# Designing an antibody Fv against Protein yippee-like 5

The surface that this antibody covers on Protein yippee-like 5, from Macaca fascicularis, is made mostly of loops. A stretch rich in threonine and glycine exposes its backbone, with arginines and hydrophobic side chains nearby. All structures and outcomes here are computed predictions, untested by experiment.

Target sequence: MGRIFLDHIGGTRLFSCANCDAILTNRSELISTRFTGATGRAFLFNKVVNLQYSEVQDRVMLTGRHMVRDVSCKNCNSKLGWIYEFATEDSQRYKEGRVILERALVRESEGFEEHVPSDNS

Starting design: VH: EVQLVQSGAEVKKPGASVKVSCKASGYTFTLHYMHWVRQAPGQGLEWIGGINPKYDYKFYRRKFQGRVTMTADTSTSTVYMELSSLRSEDTAVYYCARGSGGSTFELDYWGQGTLVTVSS VL: DVQVTQSPSSLSASVGDRVTITCRSSQSNDFPGDEDDLSWYLHKPGKAPQLLIYEASKRASGVPDRFSGSGSGTDFTLTISSLQPEDFATYYCQQEFSNEWTFGQGTKVEIK

Binder residues are marked HC (heavy chain) or LC (light chain), and unmarked residues belong to the target. Numbering runs sequentially along each chain, following no antibody scheme. Each design is built on the running best, initially the starting design.

## The central loop and its flanks

What does HC F105L + LC F31L + LC F97Y do? HC Phe105 lies against Thr36 and Arg41, LC Phe31 meets Phe15, Phe43 and Glu108, and LC Phe97 grazes Arg103.

The design scores level with the running best and is set aside. HC Leu105 keeps Arg41, LC Leu31 meets Phe15, Arg27 and Leu30, and LC Tyr97 has no stable partner. Leucine may preserve enough hydrophobic contact to replace the rings.

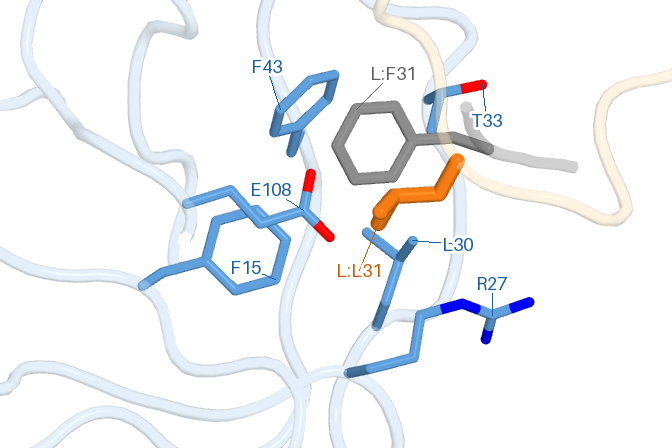
LC F31L near Phe15, Arg27, Leu30 and Phe43, with the old side chain gray, the new one orange and target residues blue. The close-ups each come from a single predicted structure, whose polar contacts are dashed; the text goes by what most predictions agree on, which may be fewer bonds.

HC Tyr33 rests on Thr36 and Gly40 and hydrogen-bonds to the backbone of Gly37 and Gly40, while LC Pro32 touches Arg27 and Leu30. How does HC Y33F + LC P32L fare?

The modelled interface improves, and this becomes the running best. HC Phe33 keeps the packing without the hydrogen bonds, and LC Leu32 meets Leu30 and Ser32. The hydroxyl may not repay the cost of burial, or losing proline may relax the light-chain loop; the edits are not tested separately.

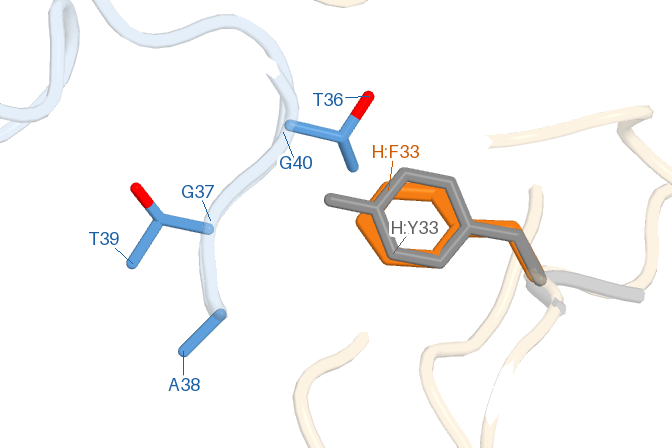
HC Y33F beside the target loop from Thr36 to Gly40.

What follows from HC S103G + LC S98D, where HC Ser103 leans on Arg34 and LC Ser98 just reaches Arg103?

The modelled interface holds steady, and neither edit is kept. HC Gly103 bonds to Thr36 through its backbone, and LC Asp98 forms a salt bridge with Arg103. These gains may be cancelled as HC Gly102 loses its bonds to Thr36 and LC Asp37 its bridge to Arg34.

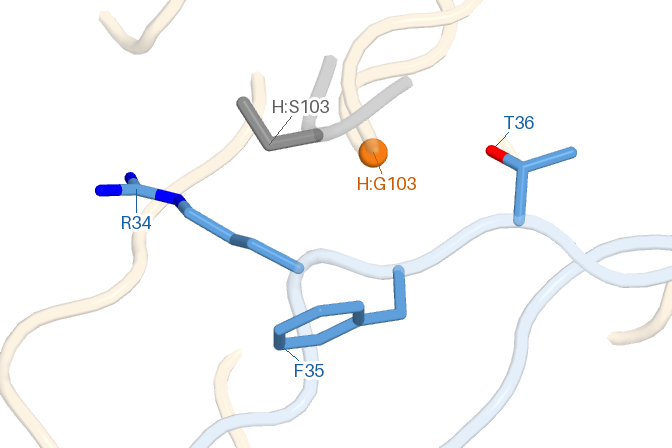
HC S103G with Arg34, Phe35 and Thr36.

## The third heavy-chain loop and its neighbours

HC Asn52 hydrogen-bonds to the Ala38 backbone, and HC Phe105 now lies against Arg34 and Arg41. What happens with HC N52K + HC F105D?

The modelled interface deteriorates sharply, and the edits are dropped. The binder cannot be placed reliably, so its contacts are unknown. Either new charge could be costly where a neutral side chain fits closely.

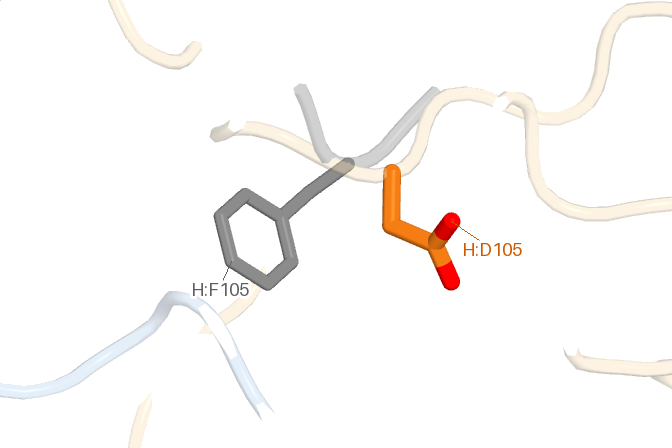
HC F105D, with the old binder overlaid on the new pose and no target residue near enough to draw.

How does HC G101Y + HC G102L + LC E96D compare? HC Gly101 skims Thr36 and Leu62, the HC Gly102 backbone bonds to Thr36, and LC Glu96 pairs with Arg41 and Arg103.

It scores far below the running best and is discarded, with no dependable pose. Bulk in place of glycine may crowd the loop, and the shorter acid may fall short of the arginines.

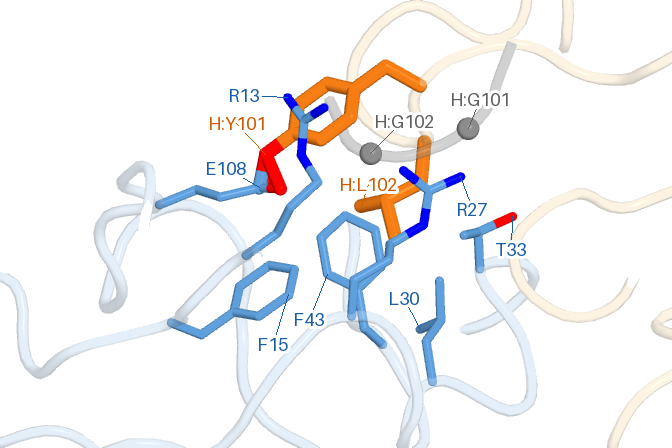
HC G101Y + HC G102L near Phe15, Arg27 and Leu30, with the old binder overlaid on the new pose.

HC Leu31 touches Leu62, HC Ser103 touches Arg34, and HC Phe105 spans Arg34 and Arg41. Where does HC L31I + HC S103Y + HC F105V land?

Far below the running best, which stays. HC Ile31 keeps Leu62, but the pose shifts: HC Tyr103 reaches Thr36, Gly40, Arg41 and Arg103, while HC Val105 hardly meets Arg41. The tyrosine's contacts may come at the expense of others, since HC Gly102 loses its bonds to Thr36.

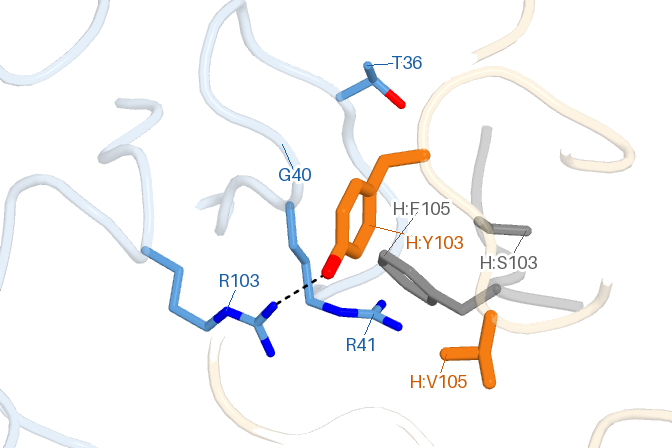
HC S103Y + HC F105V with Thr36, Gly40, Arg41 and Arg103, the old binder overlaid on the new pose.

What comes of HC S103G + LC G33L + LC S98D? The serines sit by Arg34 and Arg103 respectively, and LC Gly33 has no lasting contact.

The modelled interface improves slightly, making this the running best. HC Gly103 again bonds to Thr36 and LC Asp98 pairs with Arg103, while LC Leu33 covers Leu30 and Thr33. Because the two serine edits alone make no difference, the leucine's added packing probably supplies the small gain.

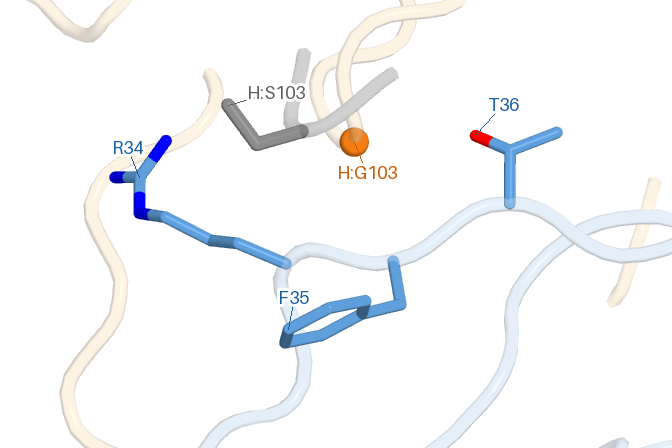
HC S103G beside Arg34, Phe35 and Thr36.

HC Thr104 only brushes Arg34, and HC Glu106 has no regular partner on the target. What is the effect of HC T104I + HC E106A?

The design scores slightly above the running best and replaces it. HC Ile104 grazes Thr36 and HC Ala106 remains out of contact, so their own contacts do not explain the gain. It may be indirect, as HC Phe33 picks up Thr39 and LC Leu33 picks up Ile31.

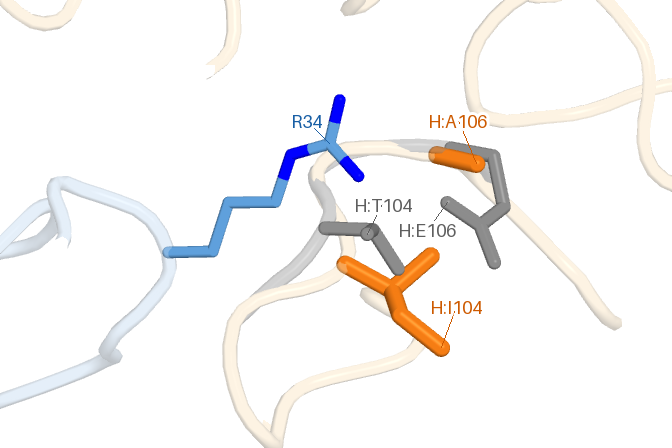
HC T104I + HC E106A near Arg34.

## The hydrophobic edges and Arg41

How does HC L31N + LC L33S + LC D98S turn out? HC Leu31 rests on Leu62, LC Leu33 covers Leu30 and Ile31, and LC Asp98 now only skims Arg103.

It scores about level and is not kept. HC Asn31 and LC Ser98 make glancing contacts, and LC Ser33 makes no steady one. New packing elsewhere, including HC Phe105 on Phe35, may compensate for the missing leucines.

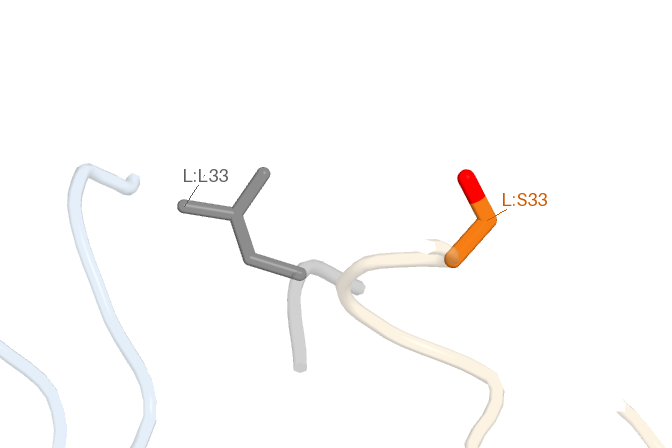
LC L33S, with the old binder overlaid on the new pose and no target residue within drawing range.

HC His32 touches Leu62, the HC Gly103 backbone bonds to Thr36, and HC Phe105 lies on Arg41. What does HC H32Y + HC G103L + HC F105L bring?

The modelled interface deteriorates greatly, and the running best stands. HC Tyr32 and HC Leu105 keep those partners, but HC Leu103 trades the Thr36 bond for packing on Arg34. With HC F105L tolerated in an earlier combination, bulk at HC 103 is a plausible but unproven cause.

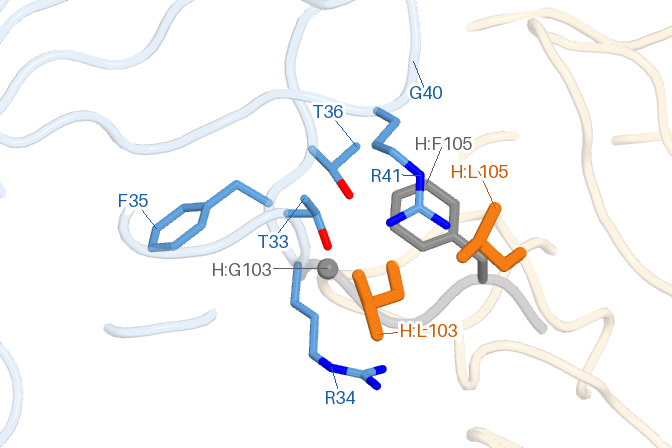
HC G103L + HC F105L among Arg34, Thr36 and Arg41.

What about HC F105V + LC L33S, which replaces the ring on Arg41 and the leucine on Leu30 and Ile31?

This scores below the running best and is dropped. HC Val105 scarcely reaches Arg41, and LC Ser33 loses its hold on the hydrophobic patch. Since LC L33S also appears in a level design, suspicion falls on valine, probably too short to cover the arginine.

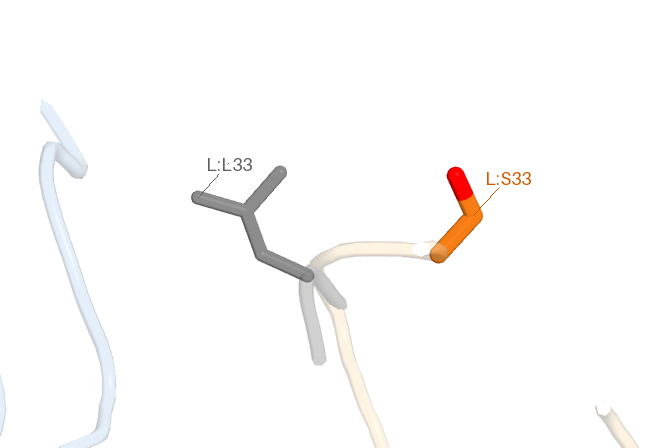
LC L33S, with the old binder superimposed on the new pose and no target residue close enough to show.

## Thr36 to Gly40 and the light-chain rim

HC Phe33 covers Thr36, Thr39 and Gly40, and HC Gly103 bonds to Thr36. What happens when HC F33Y + HC G103S restores their starting residues?

The modelled interface deteriorates markedly, so neither edit is retained. HC Tyr33 regains its bonds to Gly37 and Gly40, and HC Ser103 bonds to the Arg34 backbone, but LC Asp34 loses contacts with Thr33 and Arg34. Added hydrogen bonds apparently need not help when neighbouring contacts suffer.

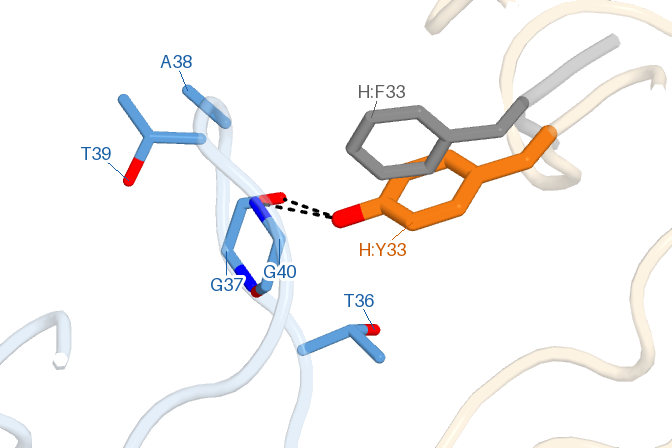
HC F33Y against Thr36, Gly37, Thr39 and Gly40.

How does HC F33N + LC F31D fare? HC Phe33 sits on the central loop, while LC Phe31 touches Arg13 and Glu108 and bonds to Arg27 through its backbone.

It scores far below the running best and is discarded. No trustworthy pose emerges. Replacing two rings with small polar groups presumably removes packing, but their shares cannot be separated here.

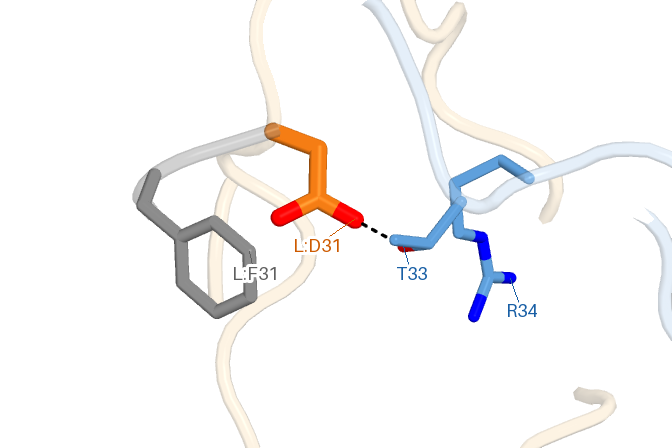
LC F31D near Thr33 and Arg34, with the old binder overlaid on the new pose.

LC Glu55 lies against Arg34 in a salt bridge, and HC Phe33 covers Thr36, Thr39 and Gly40. What results from HC F33N + LC E55D?

The modelled interface deteriorates severely, the pose is again uncertain, and the edits are dropped. The shared HC F33N suggests that the ring matters, although shortening the acid could also strain its salt bridge.

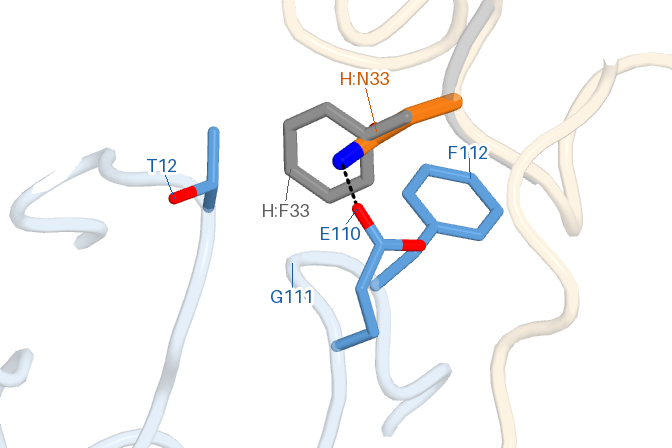
HC F33N near Thr12, Glu110, Gly111 and Phe112, with the old binder overlaid on the new pose.

What does LC F31D + LC L32E do? LC Phe31 contacts Arg13, Arg27 and Glu108, and LC Leu32 now only brushes Arg27, Thr33, Phe43 and Arg103.

The design scores on a par with the running best, which stays. LC Asp31 makes little contact, but LC Glu32 forms salt bridges with Arg13 and Arg27, perhaps offsetting the lost ring. This tolerance further implicates HC F33N in its earlier pairing with LC F31D.

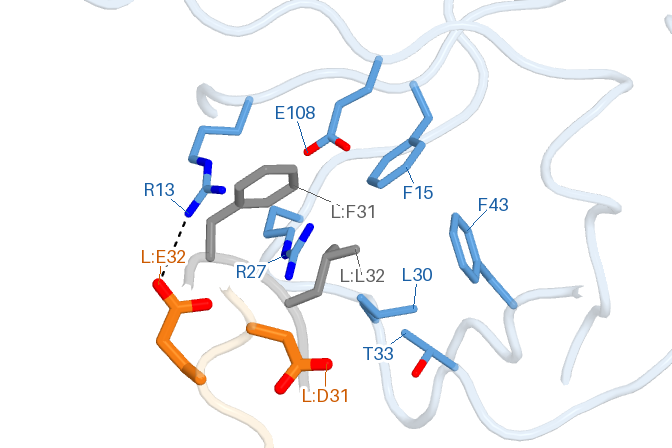
LC F31D + LC L32E with Arg13, Arg27, Thr33 and Glu108.

## Around Arg34 and Arg41

HC Phe33 lies on the central loop, HC Gly103 bonds to Thr36, and HC Phe105 rests on Arg41. How does HC F33I + HC G103L + HC F105V compare?

It scores far below the running best and is set aside, without a reliable placement. All three replacements are hydrophobic, which suggests that shape and size matter as well.

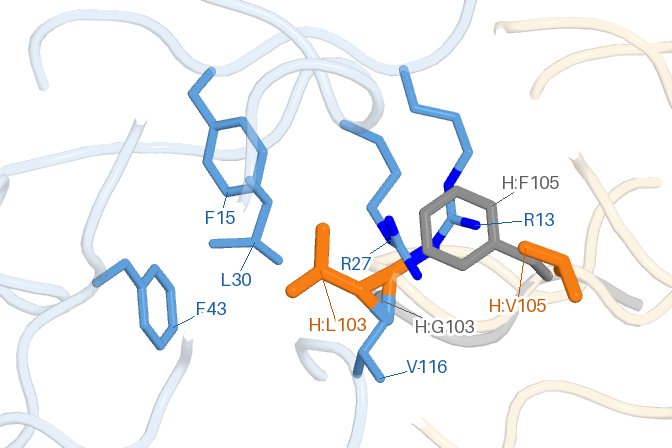
HC G103L + HC F105V near Phe15, Arg27 and Leu30, with the old binder overlaid on the new pose.

What follows from HC F105V + HC A106D + LC D36N? HC Phe105 covers Arg41, HC Ala106 has no stable contact, and LC Asp36 grazes Arg34.

The modelled interface deteriorates, and nothing is carried forward. LC Asn36 hydrogen-bonds to Arg34, but HC Val105 hardly reaches Arg41 and HC Asp106 finds no partner. Reduced packing, including that of HC Phe33 on Thr39, may outweigh the new bond.

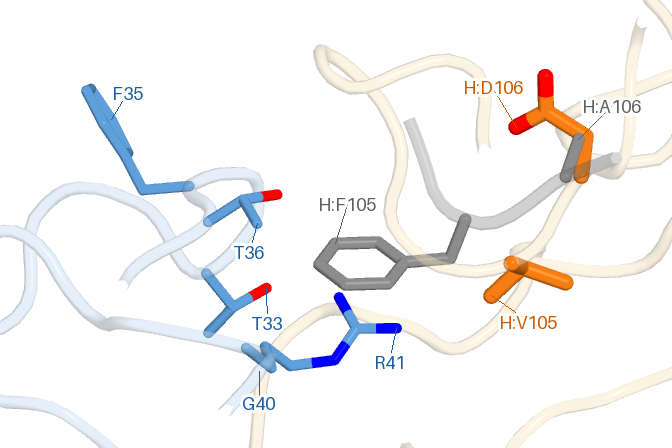
HC F105V + HC A106D with Phe35, Thr36 and Arg41.

And HC F105V + LC D36N alone, replacing the same ring on Arg41 and acid beside Arg34?

This scores far below the running best and is not kept. HC Val105 again only skims Arg41, and LC Asn36 bonds to Arg34 through its backbone. Comparison with the previous design suggests that HC A106D softens the loss in this setting, though no direct contact explains why.

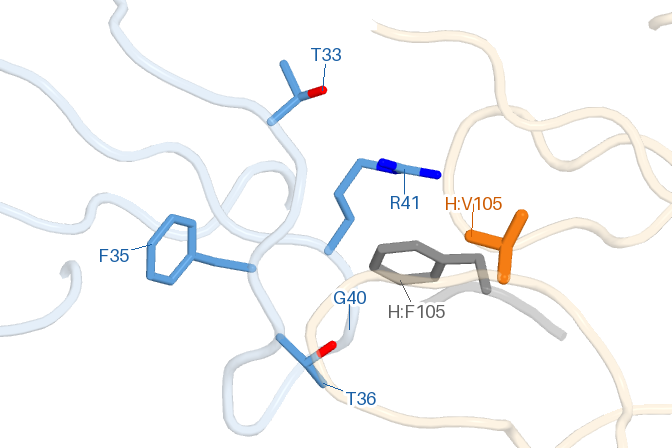
HC F105V beside Thr36, Gly40 and Arg41.

## The whole interface

The best design overall carries HC Y33F + HC S103G + HC T104I + HC E106A + LC P32L + LC G33L + LC S98D. It scores far above the start, and its interface is predicted with confidence.

Final design: VH: EVQLVQSGAEVKKPGASVKVSCKASGYTFTLHFMHWVRQAPGQGLEWIGGINPKYDYKFYRRKFQGRVTMTADTSTSTVYMELSSLRSEDTAVYYCARGSGGGIFALDYWGQGTLVTVSS VL: DVQVTQSPSSLSASVGDRVTITCRSSQSNDFLLDEDDLSWYLHKPGKAPQLLIYEASKRASGVPDRFSGSGSGTDFTLTISSLQPEDFATYYCQQEFDNEWTFGQGTKVEIK

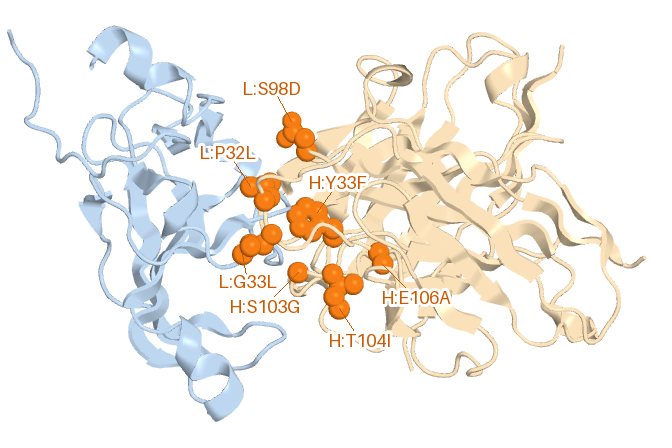
The final complex, with the target pale blue, the binder pale orange and side chains that differ from the start as orange spheres.

The predictions favor a close fit around the target's Thr36 to Arg41. That means phenylalanine at HC 33 over the threonines and Gly40, glycine at HC 103 bringing its backbone to Thr36, and a large hydrophobic side chain at HC 105 against Arg41, where phenylalanine serves and leucine may. HC Asn52 and LC Asn99 bond to the loop's backbone, while HC Tyr55 and HC Tyr57 cover Ala38 and Thr39.

Around this centre, the favored design meets arginines with acids: LC Asp34 and LC Glu55 pair with Arg34, and LC Asp37 and LC Glu96 with Arg41. The edges look more permissive. Leucine at LC 33 appears to help a little, and LC 31 and LC 32 accept either hydrophobic residues or a pair of acids.

The predictions disfavor designs that lose the ring at HC 33, add bulk at HC 101 to 103, or put valine or aspartate at HC 105. These edits always come with others, so the warnings are firmest where they recur: HC F33N, HC F105V and large side chains at HC 103.